The starting design is a 94-residue helical minibinder that lies against a subunit of an SCF E3 ubiquitin ligase complex from sordariomyceta, or possibly one domain of it.

Target: MSEGSTTNIVLVSNDGASITVDRAVAERSMLIKNMLEDLGDGVLSTPVPIPNVNEAVLRKVIEWAEHHKHDPVPATDDDSDSRKKTTDIEEWDQKFMQVDQEMLFEIILAANYLDIKALLDVGCKTVANMIKGKVSGGDPKNLQHHQ

Starting design: MSKKEKIKAVIEKLKKLFELVEKNDNPEELKESPDFEDALDDLQEILQRTFGIDEKFVKQFFKLMKFAKDPKEFIKVLLDAFYEYFEEFIEEEQ

Predicted structure:
């Protein structure tokens, strides 16, 4: 029964790209994890369509999931508040979120659809920080942007 | 308008959105309701007029609200972030 431990899943973006990932990466999505639990391992032989997510966005989501595939899935939401601030984003995630605004919002939408709570949290914190920057007047060169 | 007032205004609009999502068990009906549209318009106005956030950002933000499978979690994370942000301003002013 060696098939289940290294089984790959083929994801298909809404624009038709096929991307092969290992099962642990795919199961960062609770949508996919629940589908596998409901349908059993036999579903892995068929590509899994991901509607509403194009190839570029899906590759970004997979990049995040590859980096975080060793993270525990448990509810860190009920942990102590002393170290977890809403604005705290680890350095790797900060760099990952250095994308243009359109991509940022597409990643957040994909995380919501795929039910990837940790990615959704990082994305939402990034948006909150961007709005916070506007309130703080963190870009004094804003007037030059009018051109 | 002070920074404290601007943050408080965003929190109030997000709270309204969160309450509407909590009350409505049918997301498709919610997204078409006048109350939901009014709450989104109010948030758009605050983001654009008060913070100077550009129209492209606001359009993408509304895309999230209209197309998200479950906008409740998104709104909650943002609301919590702005509460923490607001508390920092209160402590700094004291």
């Amino acid at each position: 029964m060696s098939e289940g431990s290294t089984t790959n899943i083929v994801l298909v973006s809404n624009d038709g790209a096929s991307i092969t990932v290992d099962r642990a990466v795919a199961e960062r999505s609770m949508l996919i994890k629940n589908m596998l639990e409901d349908l059993g391992d036999g579903v892995l032989s068929t590509p899994v369509p991901i509607p509403n997510v194009n190839e570029a966005v899906l590759r970004k989501v997979i990049e995040w999931a590859e980096h975080h595939k060793h993270d525990p899935v448990p509810a860190t939401d009920d942990d102590s508040d002393s170290r977890k601030k809403t604005t705290d984003i680890e350095e790797w995630d900060q760099k990952f979120m250095q994308v243009d605004q359109e991509m940022l919002f597409e990643i957040i939408l994909a995380a919501n659809y795929l039910d990837i709570k940790a990615l959704l949290d990082v994305g939402c914190k990034t948006v909150a920080n961007m709005i916070k920057g506007k309130v703080s007047g963190g870009d004094p060169k804003n007037l030059q942007h009018h051109q | 308008m002070s920074k404290k007032e601007k943050i408080k205004a965003v929190i109030e609009k997000l709270k309204k959105l969160f309450e509407l999502v909590e009350k409505n068990d049918n997301p498709e009906e919610l997204k078409e309701s006048p109350d939901f549209e009014d709450a989104l318009d109010d948030l758009q106005e605050i983001l654009q007029r008060t913070f100077g956030i550009d129209e492209k950002f606001v359009k993408q933000f509304f895309k999230l609200m209209k197309f998200a499978k479950d906008p409740k979690e998104f709104i909650k994370v943002l609301l919590d972030a702005f509460y923490e942000y607001f508390e920092e301003f209160i402590e700094e002013e004291q």

Binder helix 4 sets F57, F61 and L64 around target F105, while helix 5 runs across target C124, A128 and K132. The loop between them makes backbone hydrogen bonds to target N112, and binder K3 and F51 meet target V135. All structures and effects on binding here are computed, not measured. Each round mutates the template, meaning the best design so far.

Round 1. What do F61W, F67L, V77Q and E88I do together?

Prediction: They are predicted to impair binding severely. In the template, F61 rests on target F105, V77 rests on target C124, and E88 forms a salt bridge with target K132. Isoleucine cannot keep that bridge, but the mutant has no reliable pose, so the cause stays open.

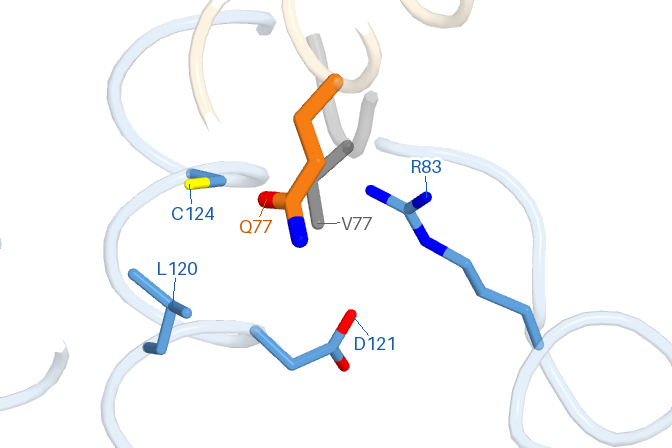
V77Q near target L120, D121 and C124, with the old side chain gray, the new one orange and target residues blue. Dashes in these pictures mark polar contacts in a single prediction; the text counts only contacts that most of the models share.

Round 2. How do K69W, L78A and D80W fare?

Prediction: Modelled binding is impaired. Binder K69 had leaned on target Y113, and binder L78 on target A128. Alanine may leave a gap, though this mutant cannot be placed with confidence either.

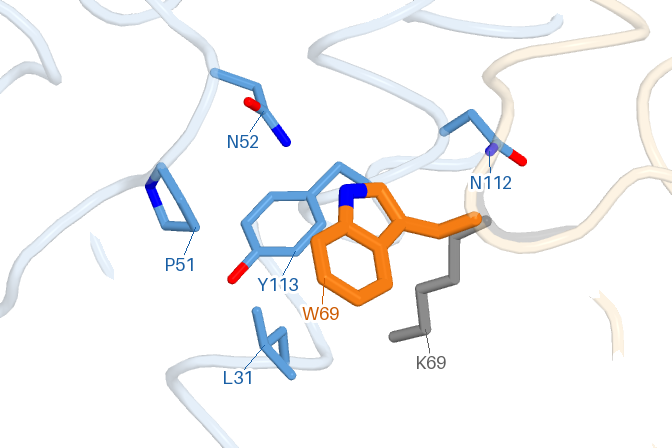
K69W beside target L31, N112 and Y113.

Round 3. What follows from K3Y, F51L and E73H?

Prediction: Binding is predicted to improve greatly, and this becomes the template. Y3 keeps lysine's contacts with target V135 and S136, offering them a broad ring. L51 holds target V135 but releases I131. Where E73 only grazed the surface, H73 rests on target L120 and hydrogen-bonds to D121. Removing a negative charge near that aspartate plausibly helps, although no mutation is tested alone.

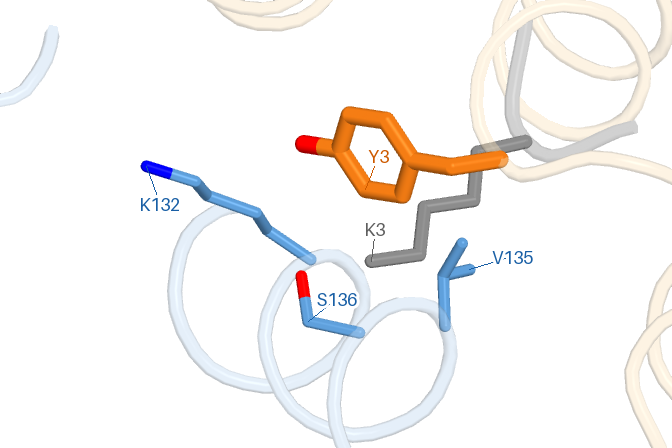
K3Y with target K132, V135 and S136.

Round 4. What happens with Q60G, A68R and Y85K?

Prediction: Expected binding is badly impaired. Glycine gives up glutamine's hydrogen bond to target Q101 and most of its packing, and may loosen helix 4. R68 reaches target L120, while binder K85 keeps only target K132 among tyrosine's partners. The backbone bond from binder D70 to target N112 also disappears.

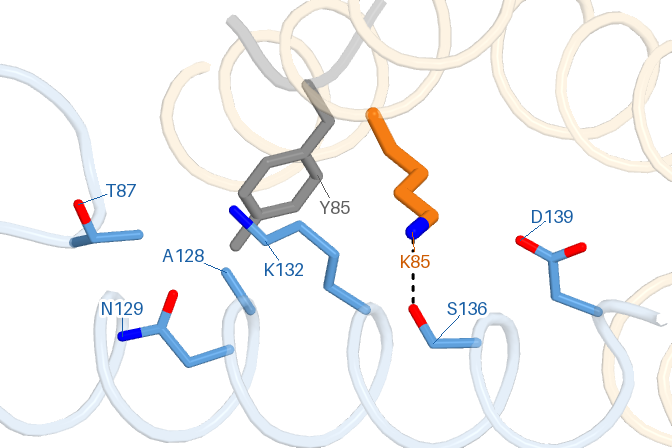
Y85K among target T87, A128, N129 and K132.

Round 5. How does the template respond to F61W, L64F, F67Y and A81E?

Prediction: The set is predicted to impair binding strongly. W61 loses target V127, and F64 leaves target F105 for N112, suggesting that larger rings fit this hydrophobic patch poorly. Y67 remains marginal. E81 gains a salt bridge to target K132, which does not rescue the set.

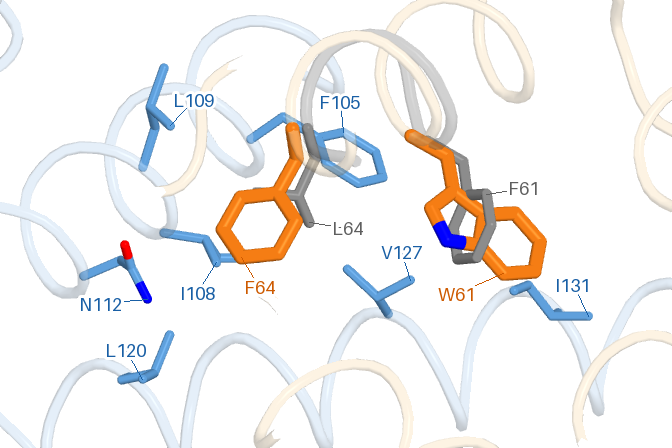
L64F and F61W against target F105, I108, L109 and V127.

Round 6. What is the effect of F74M and E84P?

Prediction: The pair is predicted to improve binding, and both carry forward. F74 touched target C124 and V127, whereas M74 settles among target I108, L109, N112 and L120, perhaps because a flexible chain follows that surface better. P84 trades glutamate's hydrogen bonds for packing against target K85, T86 and T87. Either mutation could supply the gain.

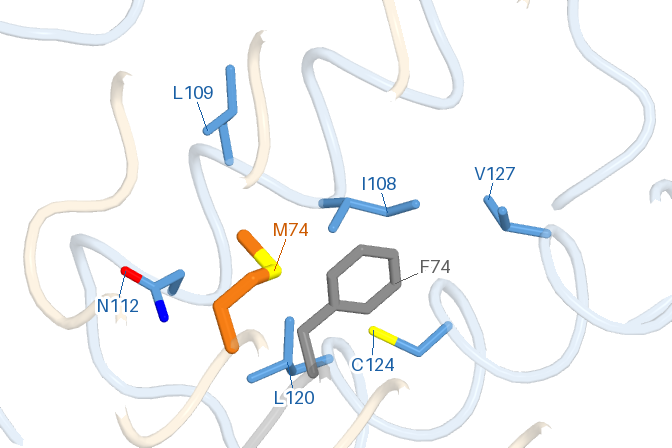
F74M amid target I108, L109, N112, L120, C124 and V127.

Round 7. What about D70I and A81I?

Prediction: These impair predicted binding. I70 still touches target N112, but the backbone bonds from binder positions 69 and 70 are gone. Position 81 moves from target C124 and K125 to A128 and K132 as the binder shifts. Alanine may allow a close approach that isoleucine prevents.

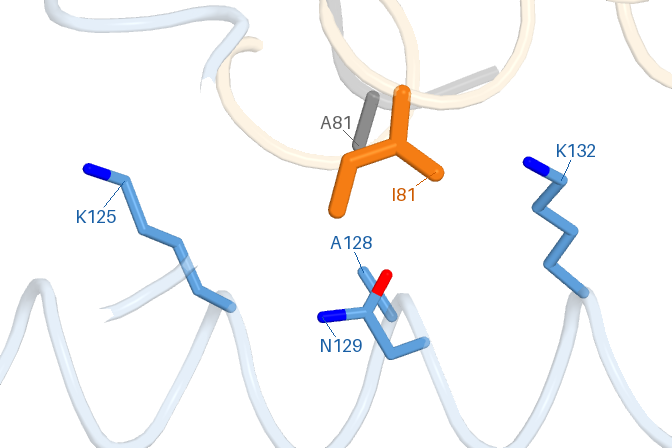
A81I near target K125, A128 and K132, with the old binder laid onto the new pose.

Round 8. Where do L51F, F61V and Y85K lead?

Prediction: A large impairment of binding is expected. F51 retains target V135, but the shorter V61 no longer reaches target V127, and binder K85 scarcely meets the surface. The binder shifts, losing its loop's contact with target Y113 and a backbone bond to N112. An underfilled hydrophobic center is one possible cause.

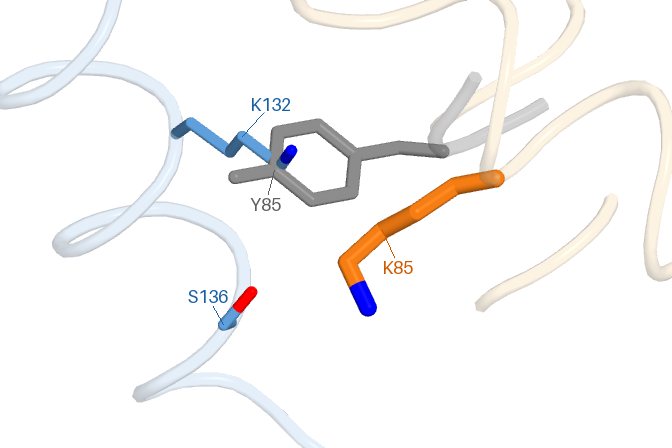
Y85K near target K132 and S136, with the old binder overlaid on the new pose.

Round 9. What results from L51R, F61Y, A81V and P84L?

Prediction: Computed binding is heavily impaired. Charged R51 abandons the nonpolar target V135, Y61 loses target I131, and L84 lets go of the target stretch from K85 to T87. V81 moves to target A128 in a shifted pose. The damage may be shared among these sites.

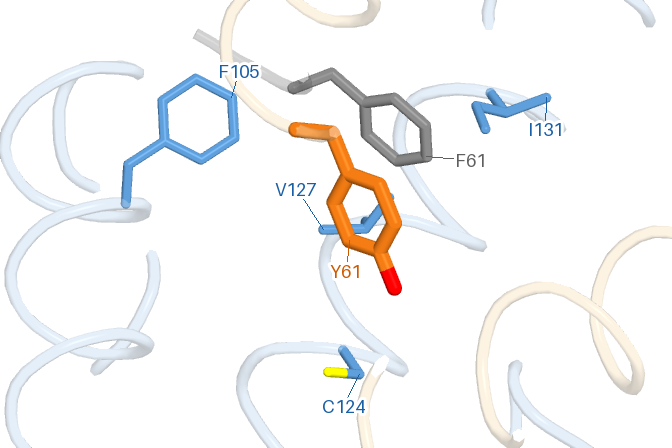
F61Y with target F105, V127 and I131.

Round 10. What do Q60E, F62V, V77E and Y85K bring?

Prediction: They are predicted to improve binding, and all enter the template. The contacts do not explain why. E60 keeps target F105 but loses the bond to Q101 and lies near the like-charged E102. E77 keeps target L120 and C124, also beside an acid, target D121. Binder V62 and K85 make no lasting contact. Losing tyrosine 85 is thus tolerable here, so Y85K cannot simply be blamed for rounds 4 and 8.

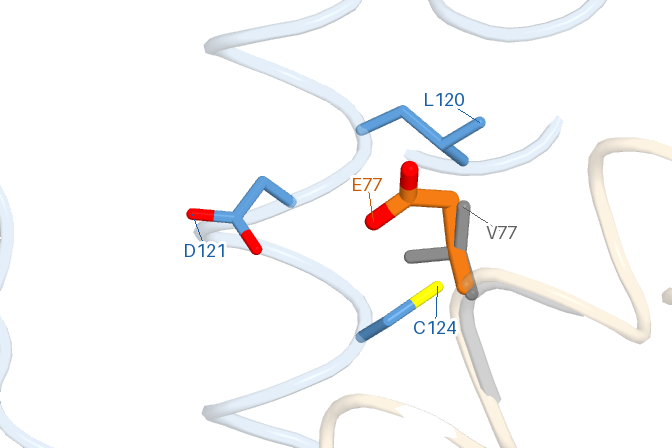
V77E beside target L120, D121 and C124.

Round 11. How do F61M, A68Y and K76D compare with the template?

Prediction: They impair modelled binding sharply. M61 keeps phenylalanine's partners, target F105, V127 and I131, and D76 stays off the interface. Y68 reaches target L120, as arginine did in round 4, and the binder shifts, breaking the salt bridge from its D54 to target K134. Bulk at position 68 may displace it.

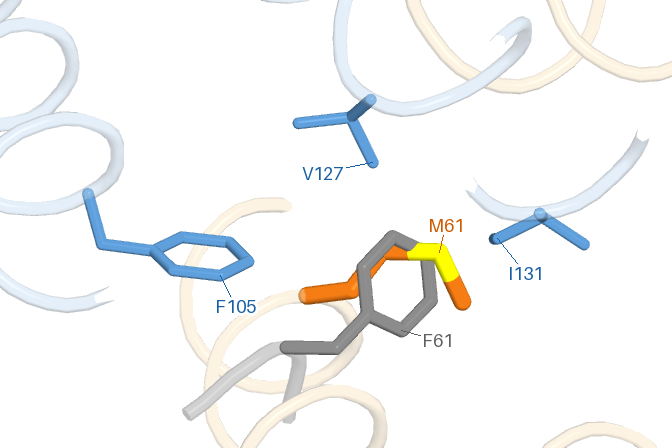
F61M against target F105, V127 and I131.

Round 12. What changes with F61Y, L64W and K76R?

Prediction: Binding is predicted to be much impaired. Y61 and W64 both lose target F105, and the tryptophan also leaves target L109 for C124 and V127. R76 stays clear of the target. The pose moves, again suggesting that the central patch has little room for larger side chains.

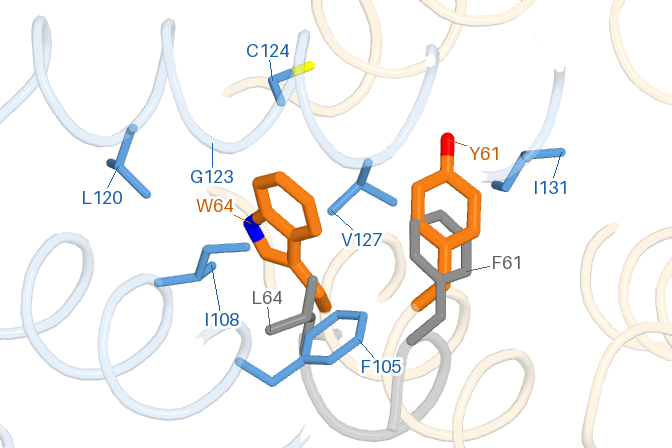
L64W and F61Y among target F105, I108, C124 and V127.

Round 13. What comes of Y3L, E60G, D70I and Y83E?

Prediction: The combination greatly impairs expected binding. L3 loses tyrosine's hold on target K132, V135 and S136, and G60 only brushes target F105. I70 exchanges the backbone bond to target N112 for contact with C124 as the binder moves. Position 83 had little contact to lose.

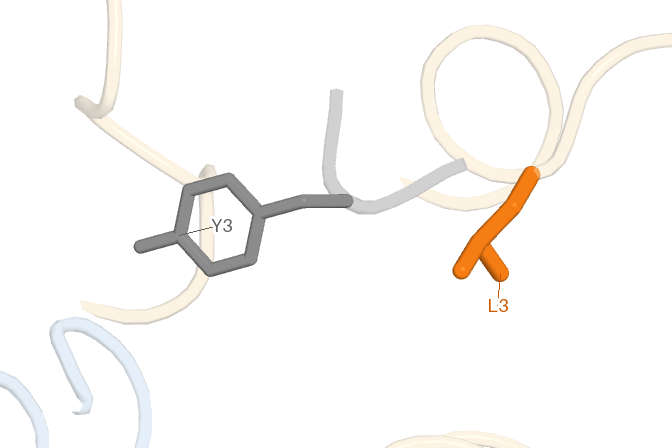
Y3L with the old binder laid onto the new pose and no target residue close enough to draw.

Round 14. How do K56E and E60D affect the design?

Prediction: Binding is predicted to stay about the same, and the template stands. E56 forfeits lysine's salt bridge to target E102. D60 keeps target F105, escapes the nearby charge of E102 and hydrogen-bonds to Q101. Loss and gain may cancel.

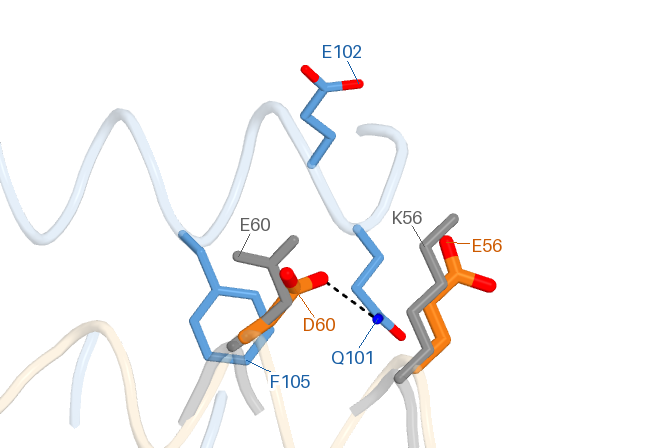
E60D and K56E near target Q101, E102 and F105.

Round 15. What is the outcome of Y3L, K76Y and A81I?

Prediction: These are predicted to impair binding substantially. L3 retains only target V135, and Y76 finds no stable partner. As in round 7, I81 moves to target A128 and K132 in a shifted pose. Reduced coverage at position 3 and crowding at 81 could both contribute.

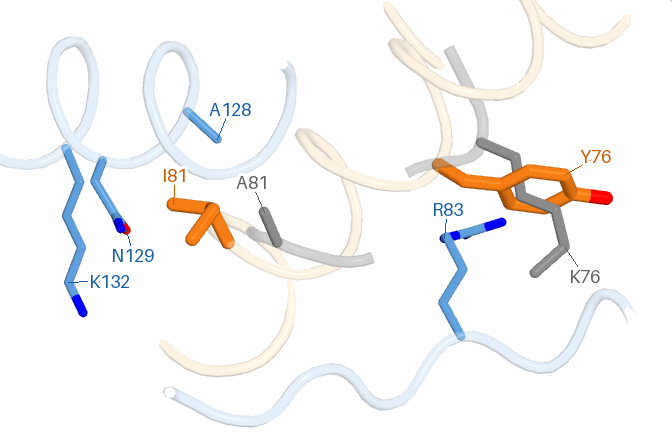
A81I and K76Y with target R83, A128, N129 and K132, the old binder overlaid on the new pose.

The best design is the round 10 template, predicted to bind far better than the start. It carries K3Y, F51L, Q60E, F62V, E73H, F74M, V77E, E84P and Y85K.

Final design: MSYKEKIKAVIEKLKKLFELVEKNDNPEELKESPDFEDALDDLQEILQRTLGIDEKFVKEFVKLMKFAKDPKHMIKELLDAFYPKFEEFIEEEQ

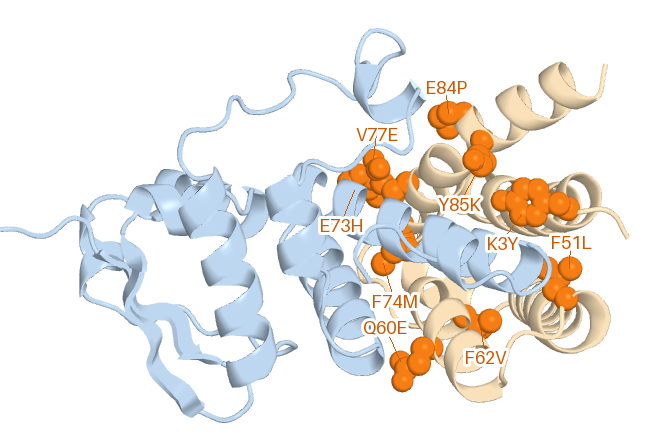
The whole final complex, with the target pale blue, the binder pale orange and side chains that differ from the start as orange spheres.

Because mutations always come in groups, the preferences of individual positions are inferences. The predictions favor a hydrophobic center of binder F57, F61 and L64 over target F105, I108, L109, V127 and I131. Beside it they favor flexible M74 and the ring of H73 near target L120, with the backbone of binder K69 and D70 bonded to target N112. At the edges, aromatic Y3 and aliphatic L51 cover target V135, and compact P84 meets target T86. Binder position 60 accepts glutamine or either acid, and positions 77 and 85 can carry charge.

The predictions disfavor sets that replace binder F61, enlarge L64, A68 or A81, or put leucine at 3, glycine at 60 or isoleucine at 70. On this target, added bulk often makes a new contact while the binder loses others it already had.